Biochemist: The target is the bacterial large ribosomal subunit protein bL21.

Target sequence: MYAIFEDGSHQFRAREGDLITVDRRDGDDGDEIVFDKVLLLAGTDGEPTIGTPLVAGAKVVAKVVRQFRAKKIVIRKFRRRKGYRRKRGHRQSYTTVQITRIQPS

Starting minibinder sequence: SLMYILERLKRFLRERLSPDHKVNAFADGNDGFIIMRKGGQRIIIWFDYRKRRAWIHMALVKDPNFKRIAKQAFELAKELLQ

Backbone model:
């Protein structure tokens, strides 16, 4: 059985045991995180359960494995139609989780 | 193959939908999914490659062009599954 869930603007396929990297979620290593925006449940002998728009009561439960930030990205100054000028290092923050269970309802 | 169908569907959609549509594909075992989104509008095509069956689901879709192109992709999916 697997789920497709939405977190922020991104969508993820989850099976129990999977490692998935999402945008930063608060928590220490080993803390439980719940994803409740489940779009569908599939991977059984029956037809998938499709959300309308979400599968009510369905949850994807995970534990925090790692908190990290991406390597520094130097955004070069380019003229983009005059005037926006931004000089900074940018490091996106991420959370890697391991899926511990999928609750259908 | 399942991956061939997914690539064909993604190419079909990207050629016809404007860049403000987000198109994602997922595969697992014999299952394939294309998830299309524009704002709050969402269309899902999913298919079972082994059973040669496909389905389409639309949530809050008001844009007739988005709907029409998604239905064309669905017909292509059914064709490719044969």
């Amino acid at each position: 059985m697997y789920a497709i869930f939405e977190d922020g603007s991104h969508q993820f396929r989850a099976r129990e045991g999977d490692l998935i990297t999402v945008d930063r979620r608060d928590g220490d290593d080993g803390d439980e995180i719940v994803f409740d925006k489940v779009l569908l449940l599939a991977g059984t002998d029956g037809e998938p359960t499709i959300g309308t728009p979400l599968v009510a009561g369905a949850k994807v439960v995970a534990k925090v494995v790692r908190q990290f930030r991406a390597k520094k990205i130097v955004i070069r100054k380019f003229r983009r139609r005059k005037g926006y000028r931004r000089k900074r290092g940018h490091r996106q923050s991420y959370t890697t989780v391991q899926i511990t269970r999928i609750q259908p309802s | 193959s399942l991956m061939y169908i997914l690539e064909r569907l993604k190419r079909f959609l990207r050629e016809r939908l404007s860049p403000d549509h987000k198109v994602n594909a997922f595969a697992d075992g014999n299952d394939g999914f294309i998830i299309m989104r524009k704002g709050g509008q969402r269309i899902i095509i999913w298919f079972d490659y082994r059973k040669r069956r496909a389905w389409i689901h639309m949530a809050l879709v008001k844009d007739p062009n988005f709907k029409r192109i998604a239905k064309q992709a669905f017909e292509l999916a059914k064709e490719l599954l044969q």

Structural biologist: All structures and effects on binding here are a prediction model's best guesses, not measurements.

Biochemist: With the starting binder as the template, what does I35->W do in its second strand?

Structural biologist: It is predicted to impair binding. The binder's I35 rests against the target's I4, whereas the tryptophan design cannot be placed on the target with confidence. The large ring may not fit where isoleucine does, though its contacts are uncertain. The template keeps I35.

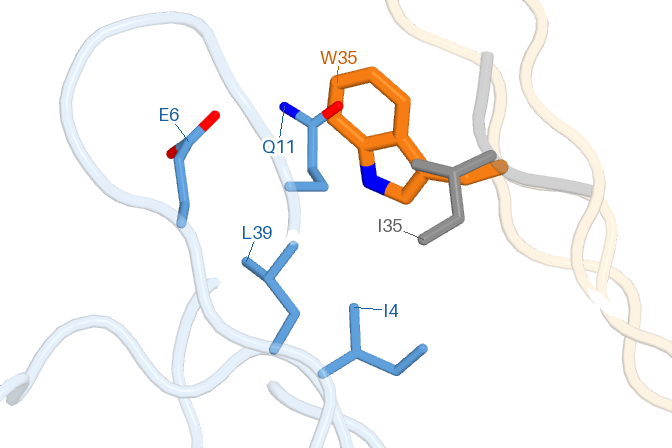
The binder's I35->W, with the old side chain gray, the new one orange, and target residues I4, E6, Q11 and L39 blue. Throughout, dashed lines are the polar contacts of just the one model drawn; the discussion ignores those that don't recur across predictions.

Biochemist: What about K51->R, in one of the binder's loops?

Structural biologist: Predicted affinity stays about the same. Lysine and arginine both only graze the target's D45, so one positive side chain seems as good as the other here. The binder's D31 eases away from target Y2 at no evident cost. The template is unchanged.

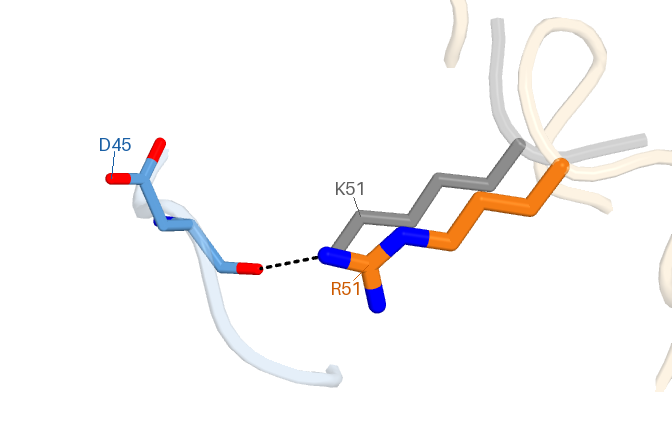
The binder's K51->R beside target residue D45.

Biochemist: How does R42->Q, in the third strand, fare?

Structural biologist: It is expected to enhance affinity greatly. Arginine lies against the target's L39 and hydrogen-bonds to the backbone of its P53. Glutamine leaves L39 but keeps that bond, adds another to the backbone of target G51, and settles against P53. Elsewhere, binder F33 gains contact with target A42 and P48, and binder N24 draws closer to target Q11, while binder H57 loses its own bond to G51. A shorter, neutral amide probably suits this loop's exposed backbone and lets the surfaces sit more snugly. This design becomes the template.

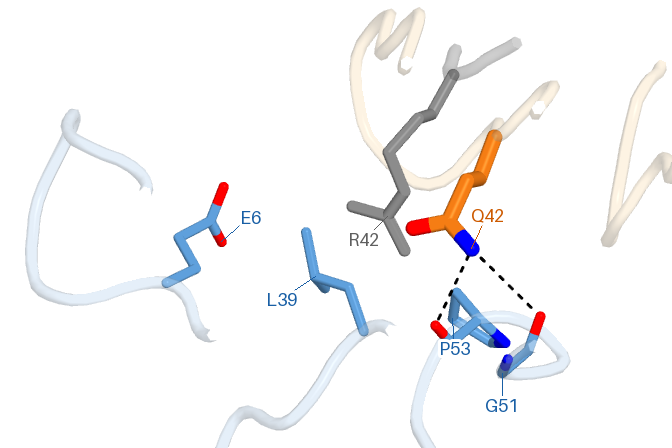
The binder's R42->Q among target residues E6, L39, G51 and P53.

Biochemist: On that template, what comes of K22->R in the first strand?

Structural biologist: No real change in binding is predicted. Lysine only skims the target's E6, G8 and S9. Arginine makes firmer contact with S9, but leaning on a small loop residue apparently adds little. K22 stays.

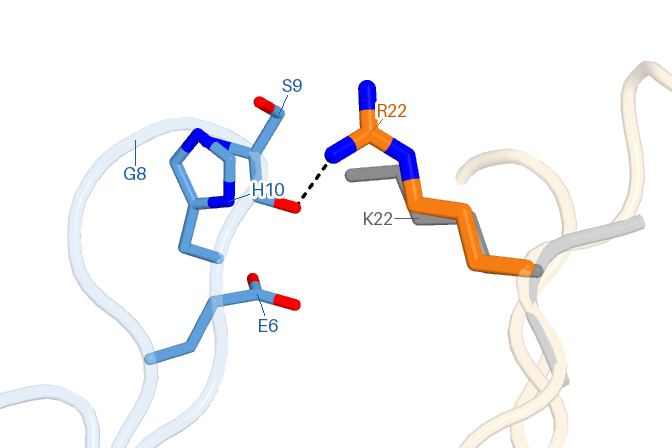
The binder's K22->R near target residues E6, G8, S9 and H10.

Biochemist: And R37->H, in the second strand?

Structural biologist: That substitution is expected to reduce affinity. Arginine lies along the target's E6 and forms a salt bridge with it. Histidine, shorter and mostly uncharged, scarcely reaches target E6, Q11 or L39, and binder Q42 also loses its bond to target G51. The site seems to need reach and positive charge, so the template retains R37.

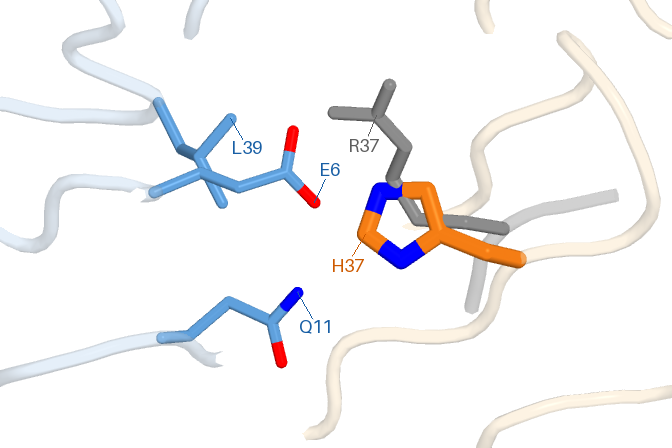
The binder's R37->H with target residues E6, Q11 and L39.

Biochemist: Back at binder position 35, what happens with I35->K?

Structural biologist: Binding is predicted to be severely impaired. In the template, isoleucine nestles against the target's I4 and L39, while the lysine design has no reliable docked arrangement. Burying a charge on that hydrophobic patch is probably costly. Together with the tryptophan design, this suggests a need for a nonpolar side chain of moderate size. I35 stays.

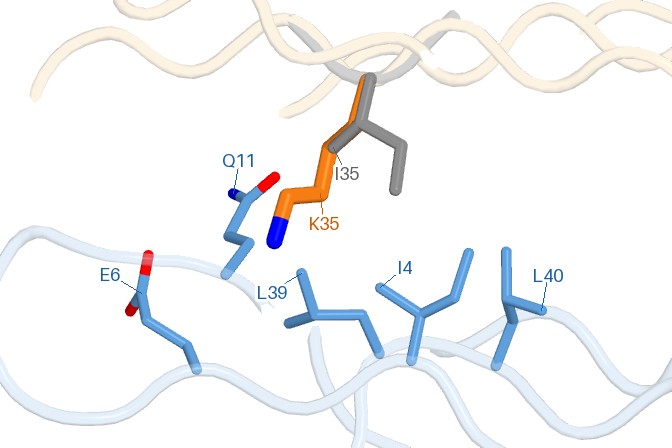
The binder's I35->K, laid onto the earlier design's pose, with target residues I4, E6, Q11, L39 and L40.

Biochemist: What does Q42->Y do in the third strand?

Structural biologist: It is expected to reduce affinity sharply. Tyrosine touches the target's L39 and P53 and hydrogen-bonds to the L39 backbone, but gives up glutamine's bonds to the backbone of target G51 and P53. Nearby, binder I44 loses target L40 and I50. Like arginine, tyrosine is larger than glutamine and may keep this strand from seating closely. The template keeps Q42.

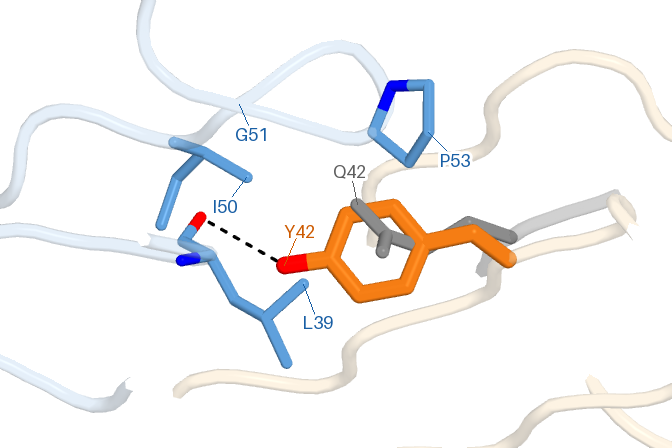
The binder's Q42->Y alongside target residues L39, I50, G51 and P53.

Biochemist: How about D31->Y, in the second strand?

Structural biologist: This one is predicted to impair binding. Aspartate hydrogen-bonds to the target's Y2, whereas tyrosine leans on target P48 instead. Binder D28 also loses its salt bridge to target R13, and binder F33 slips off target I4. The new ring contact apparently cannot make up for these losses, and D31 is retained.

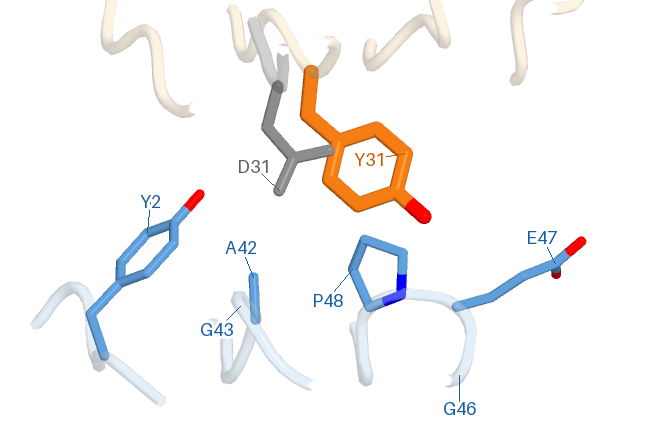
The binder's D31->Y with target residues including Y2, A42, E47 and P48.

Biochemist: What is the outcome of I44->L, in the third strand?

Structural biologist: Reduced affinity is expected. Isoleucine spans the target's L40 and I50, but leucine reaches only I50. Binder F33 also loses target A42, and binder Q42 its bond to target G51. The two side chains are equal in size and similarly hydrophobic, so the position of the branch likely matters. I44 remains.

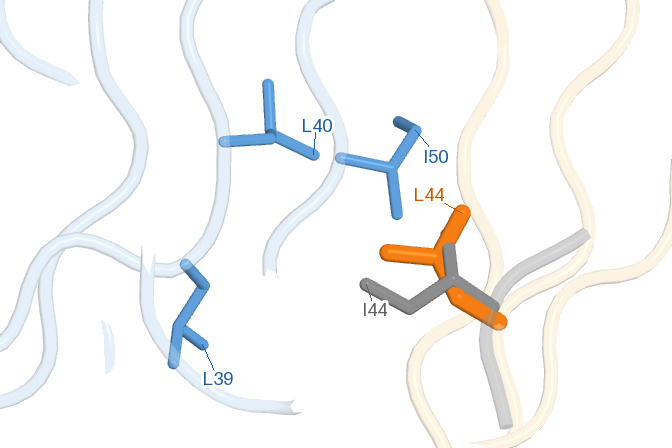
The binder's I44->L facing target residues L39, L40 and I50.

Biochemist: And D28->Q, in the first strand?

Structural biologist: It is predicted to impair binding greatly. Aspartate forms salt bridges with the target's R13 and R15 and also touches its Y2. With glutamine, the binder's placement becomes too uncertain to describe contacts. A neutral amide cannot balance those arginines, which is the likely cause. The template keeps D28.

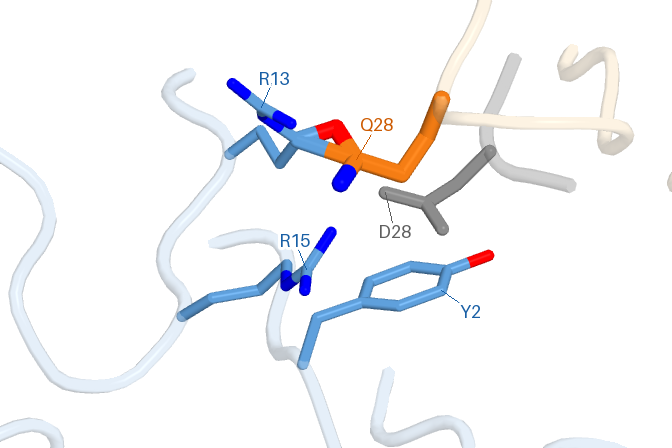
The binder's D28->Q near target residues Y2, R13 and R15.

Biochemist: What follows from F33->N, in the second strand?

Structural biologist: A large reduction in affinity is expected. The phenylalanine ring sits among the target's Y2, I4, L40, A42 and P48. Asparagine offers just a hydrogen bond to Y2, presumably leaving that hydrophobic surface poorly covered. Binder I44 also loses target L40, and binder W46 loses target E47. F33 stays.

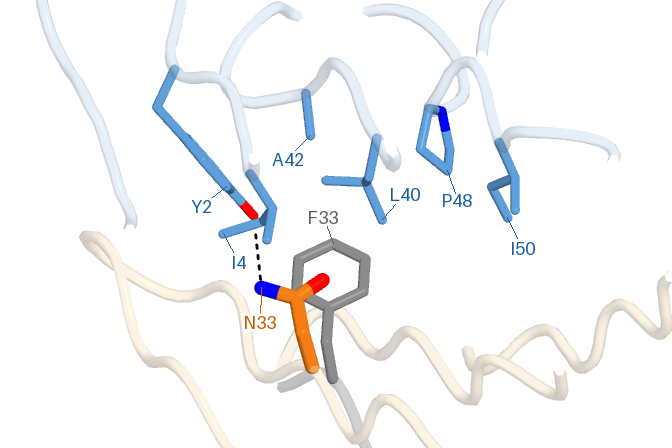
The binder's F33->N amid target residues Y2, I4, L40, A42, P48 and I50.

Biochemist: In the fourth strand, how does A59->E fare?

Structural biologist: It is predicted to impair binding substantially. Alanine tucks against the target's T52 and P53. Glutamate keeps only T52, and the neighbouring binder residue L60 loses P53 as well. There seems to be little room for a long, charged side chain against this loop, so the template retains A59.

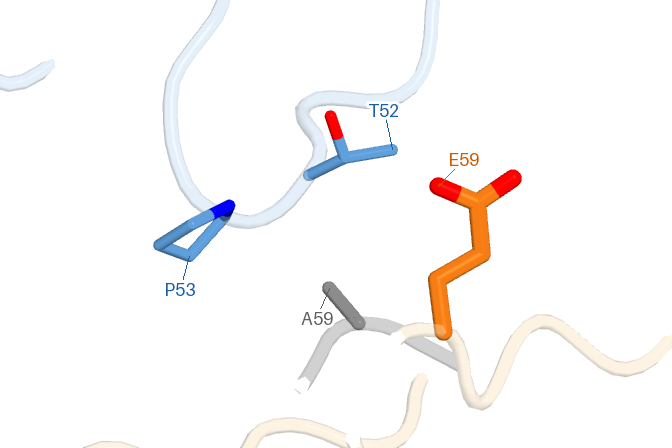
The binder's A59->E next to target residues T52 and P53.

Biochemist: What about Q72->R, in the second helix?

Structural biologist: Affinity is expected to be essentially unchanged. Neither glutamine nor arginine makes a lasting contact with the target from here, so the added charge presumably has no partner. The substitution is not carried forward.

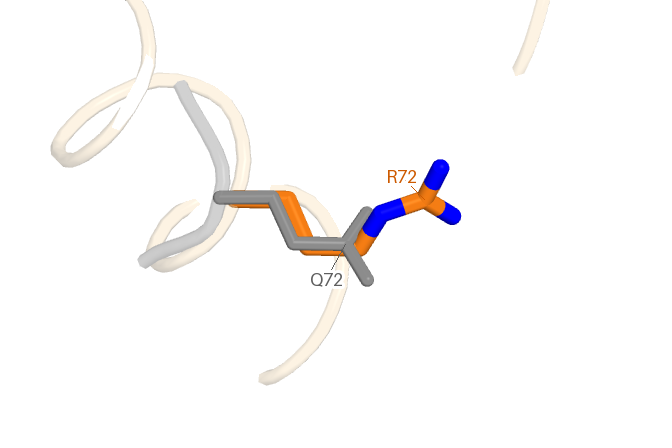
The binder's Q72->R, with no target residue close enough to be drawn.

Biochemist: What does N24->L do in the first strand?

Structural biologist: It is expected to reduce affinity steeply. Asparagine touches the target's Q11 and hydrogen-bonds to it. Leucine still touches Q11 but cannot form the bond. Losses also appear farther along, between binder F26 and target F12, binder F33 and target I4, and binder I44 and target L40. The hydrogen bond may help align the binder's sheet. N24 stays.

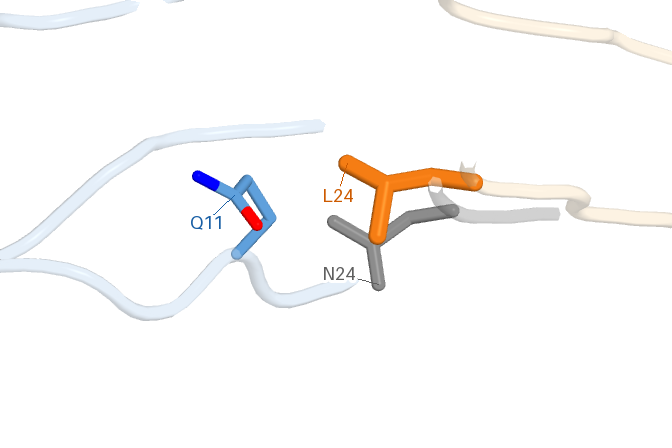
The binder's N24->L opposite target residue Q11.

Biochemist: And W55->K, in the fourth strand?

Structural biologist: That is predicted to improve binding. In the template, tryptophan has no consistent contact with the target. Lysine forms a salt bridge with the target's E47, and binder R53 regains the bridge to E47 that it has in the starting design. Binder K22 also settles against target S9. A flexible positive side chain seems to suit this acidic spot better than an aromatic ring. This design, carrying R42->Q + W55->K, becomes the template.

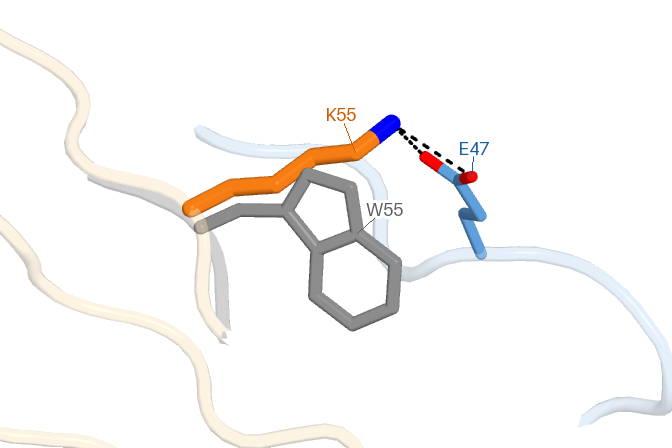
The binder's W55->K beside target residue E47.

Biochemist: What is the effect of K22->T, in the first strand?

Structural biologist: Binding is predicted to stay much the same. In this template, lysine forms a salt bridge with the target's E6, touches its S9 and hydrogen-bonds to the S9 backbone. Threonine maintains none of these, so the contacts do not explain the outcome. The template keeps K22.

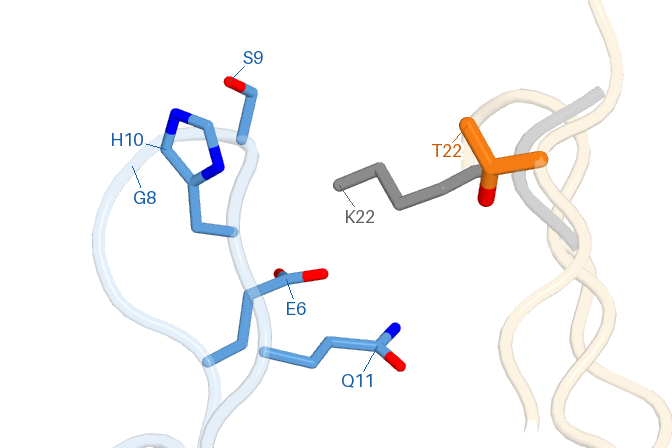
The binder's K22->T near target residues E6, G8, S9, H10 and Q11.

Biochemist: How about H57->Y, in the fourth strand?

Structural biologist: Expected affinity hardly moves. Both rings rest on the target's I50. Tyrosine adds a hydrogen bond to target E47, and the backbone of binder A27 gains one to target R13. However, binder R53 loses its bridge to E47, and binder K22 eases off target S9. The gains and losses may cancel, and H57 remains.

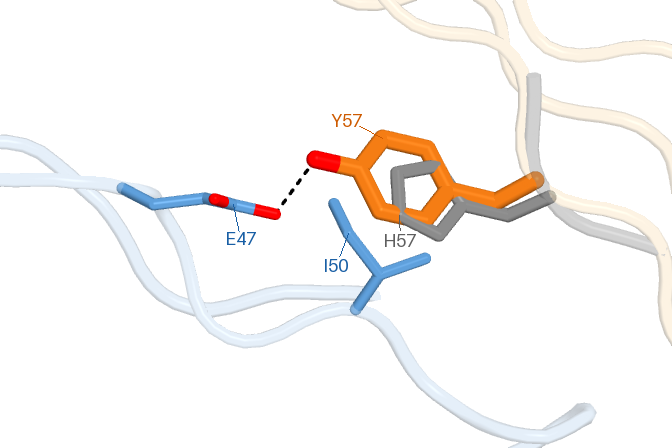
The binder's H57->Y with target residues E47 and I50.

Biochemist: What happens with W46->Y, in the third strand?

Structural biologist: It is predicted to leave binding about where it is. Tryptophan covers the target's E47 and P48, while tyrosine keeps only P48. An aromatic ring against that proline may be all this position needs. The template retains W46.

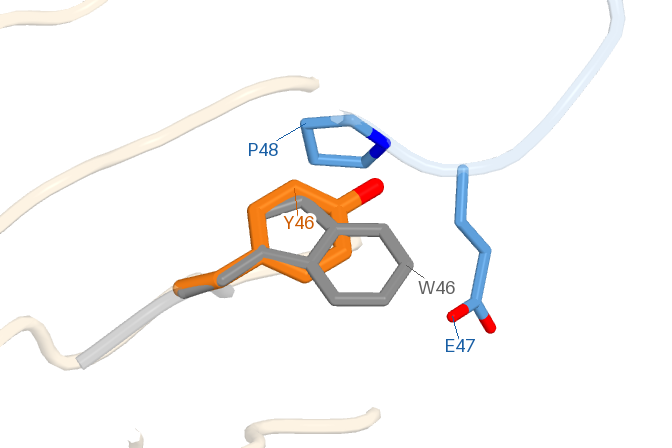
The binder's W46->Y alongside target residues E47 and P48.

Biochemist: Which design ranks best overall?

Structural biologist: The one with R42->Q + W55->K. It is predicted to bind far better than the starting design, and its interface is modelled with confidence.

Its sequence: SLMYILERLKRFLRERLSPDHKVNAFADGNDGFIIMRKGGQQIIIWFDYRKRRAKIHMALVKDPNFKRIAKQAFELAKELLQ

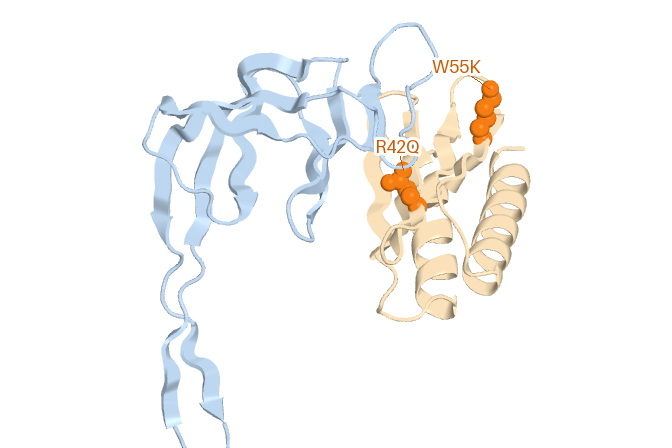
The whole final complex, with the target pale blue, the binder pale orange, and the side chains that differ from the start as orange spheres.

Biochemist: So what does this target want from a binder?

Structural biologist: The predictions favor a sheet with a closely fitted hydrophobic centre. The binder's F33, I35 and I44 cover the target's I4, L39, L40 and I50, with an aromatic ring preferred at 33 and isoleucine at the other two. Binder F26 adjoins them, though no substitution tests it. Against the target's loop from G51 to P53, the preference is for glutamine at binder position 42 to bond with the backbone, and a small alanine at 59.

Around that centre, they favor matched polar partners: binder D28 for target R13 and R15, binder R37 for target E6, and binder K55, alongside R53, for target E47. Hydrogen bonds from binder N24 to target Q11 and from binder D31 to target Y2 also appear to matter. Binder positions 22, 51 and 72 tolerate the substitutions tried, and 46 and 57 accept tyrosine.

The predictions argue against extra bulk, charge or polarity in the hydrophobic centre, large side chains at binder positions 42 and 59, and removing the charged or hydrogen-bonding groups at 24, 28, 31 and 37.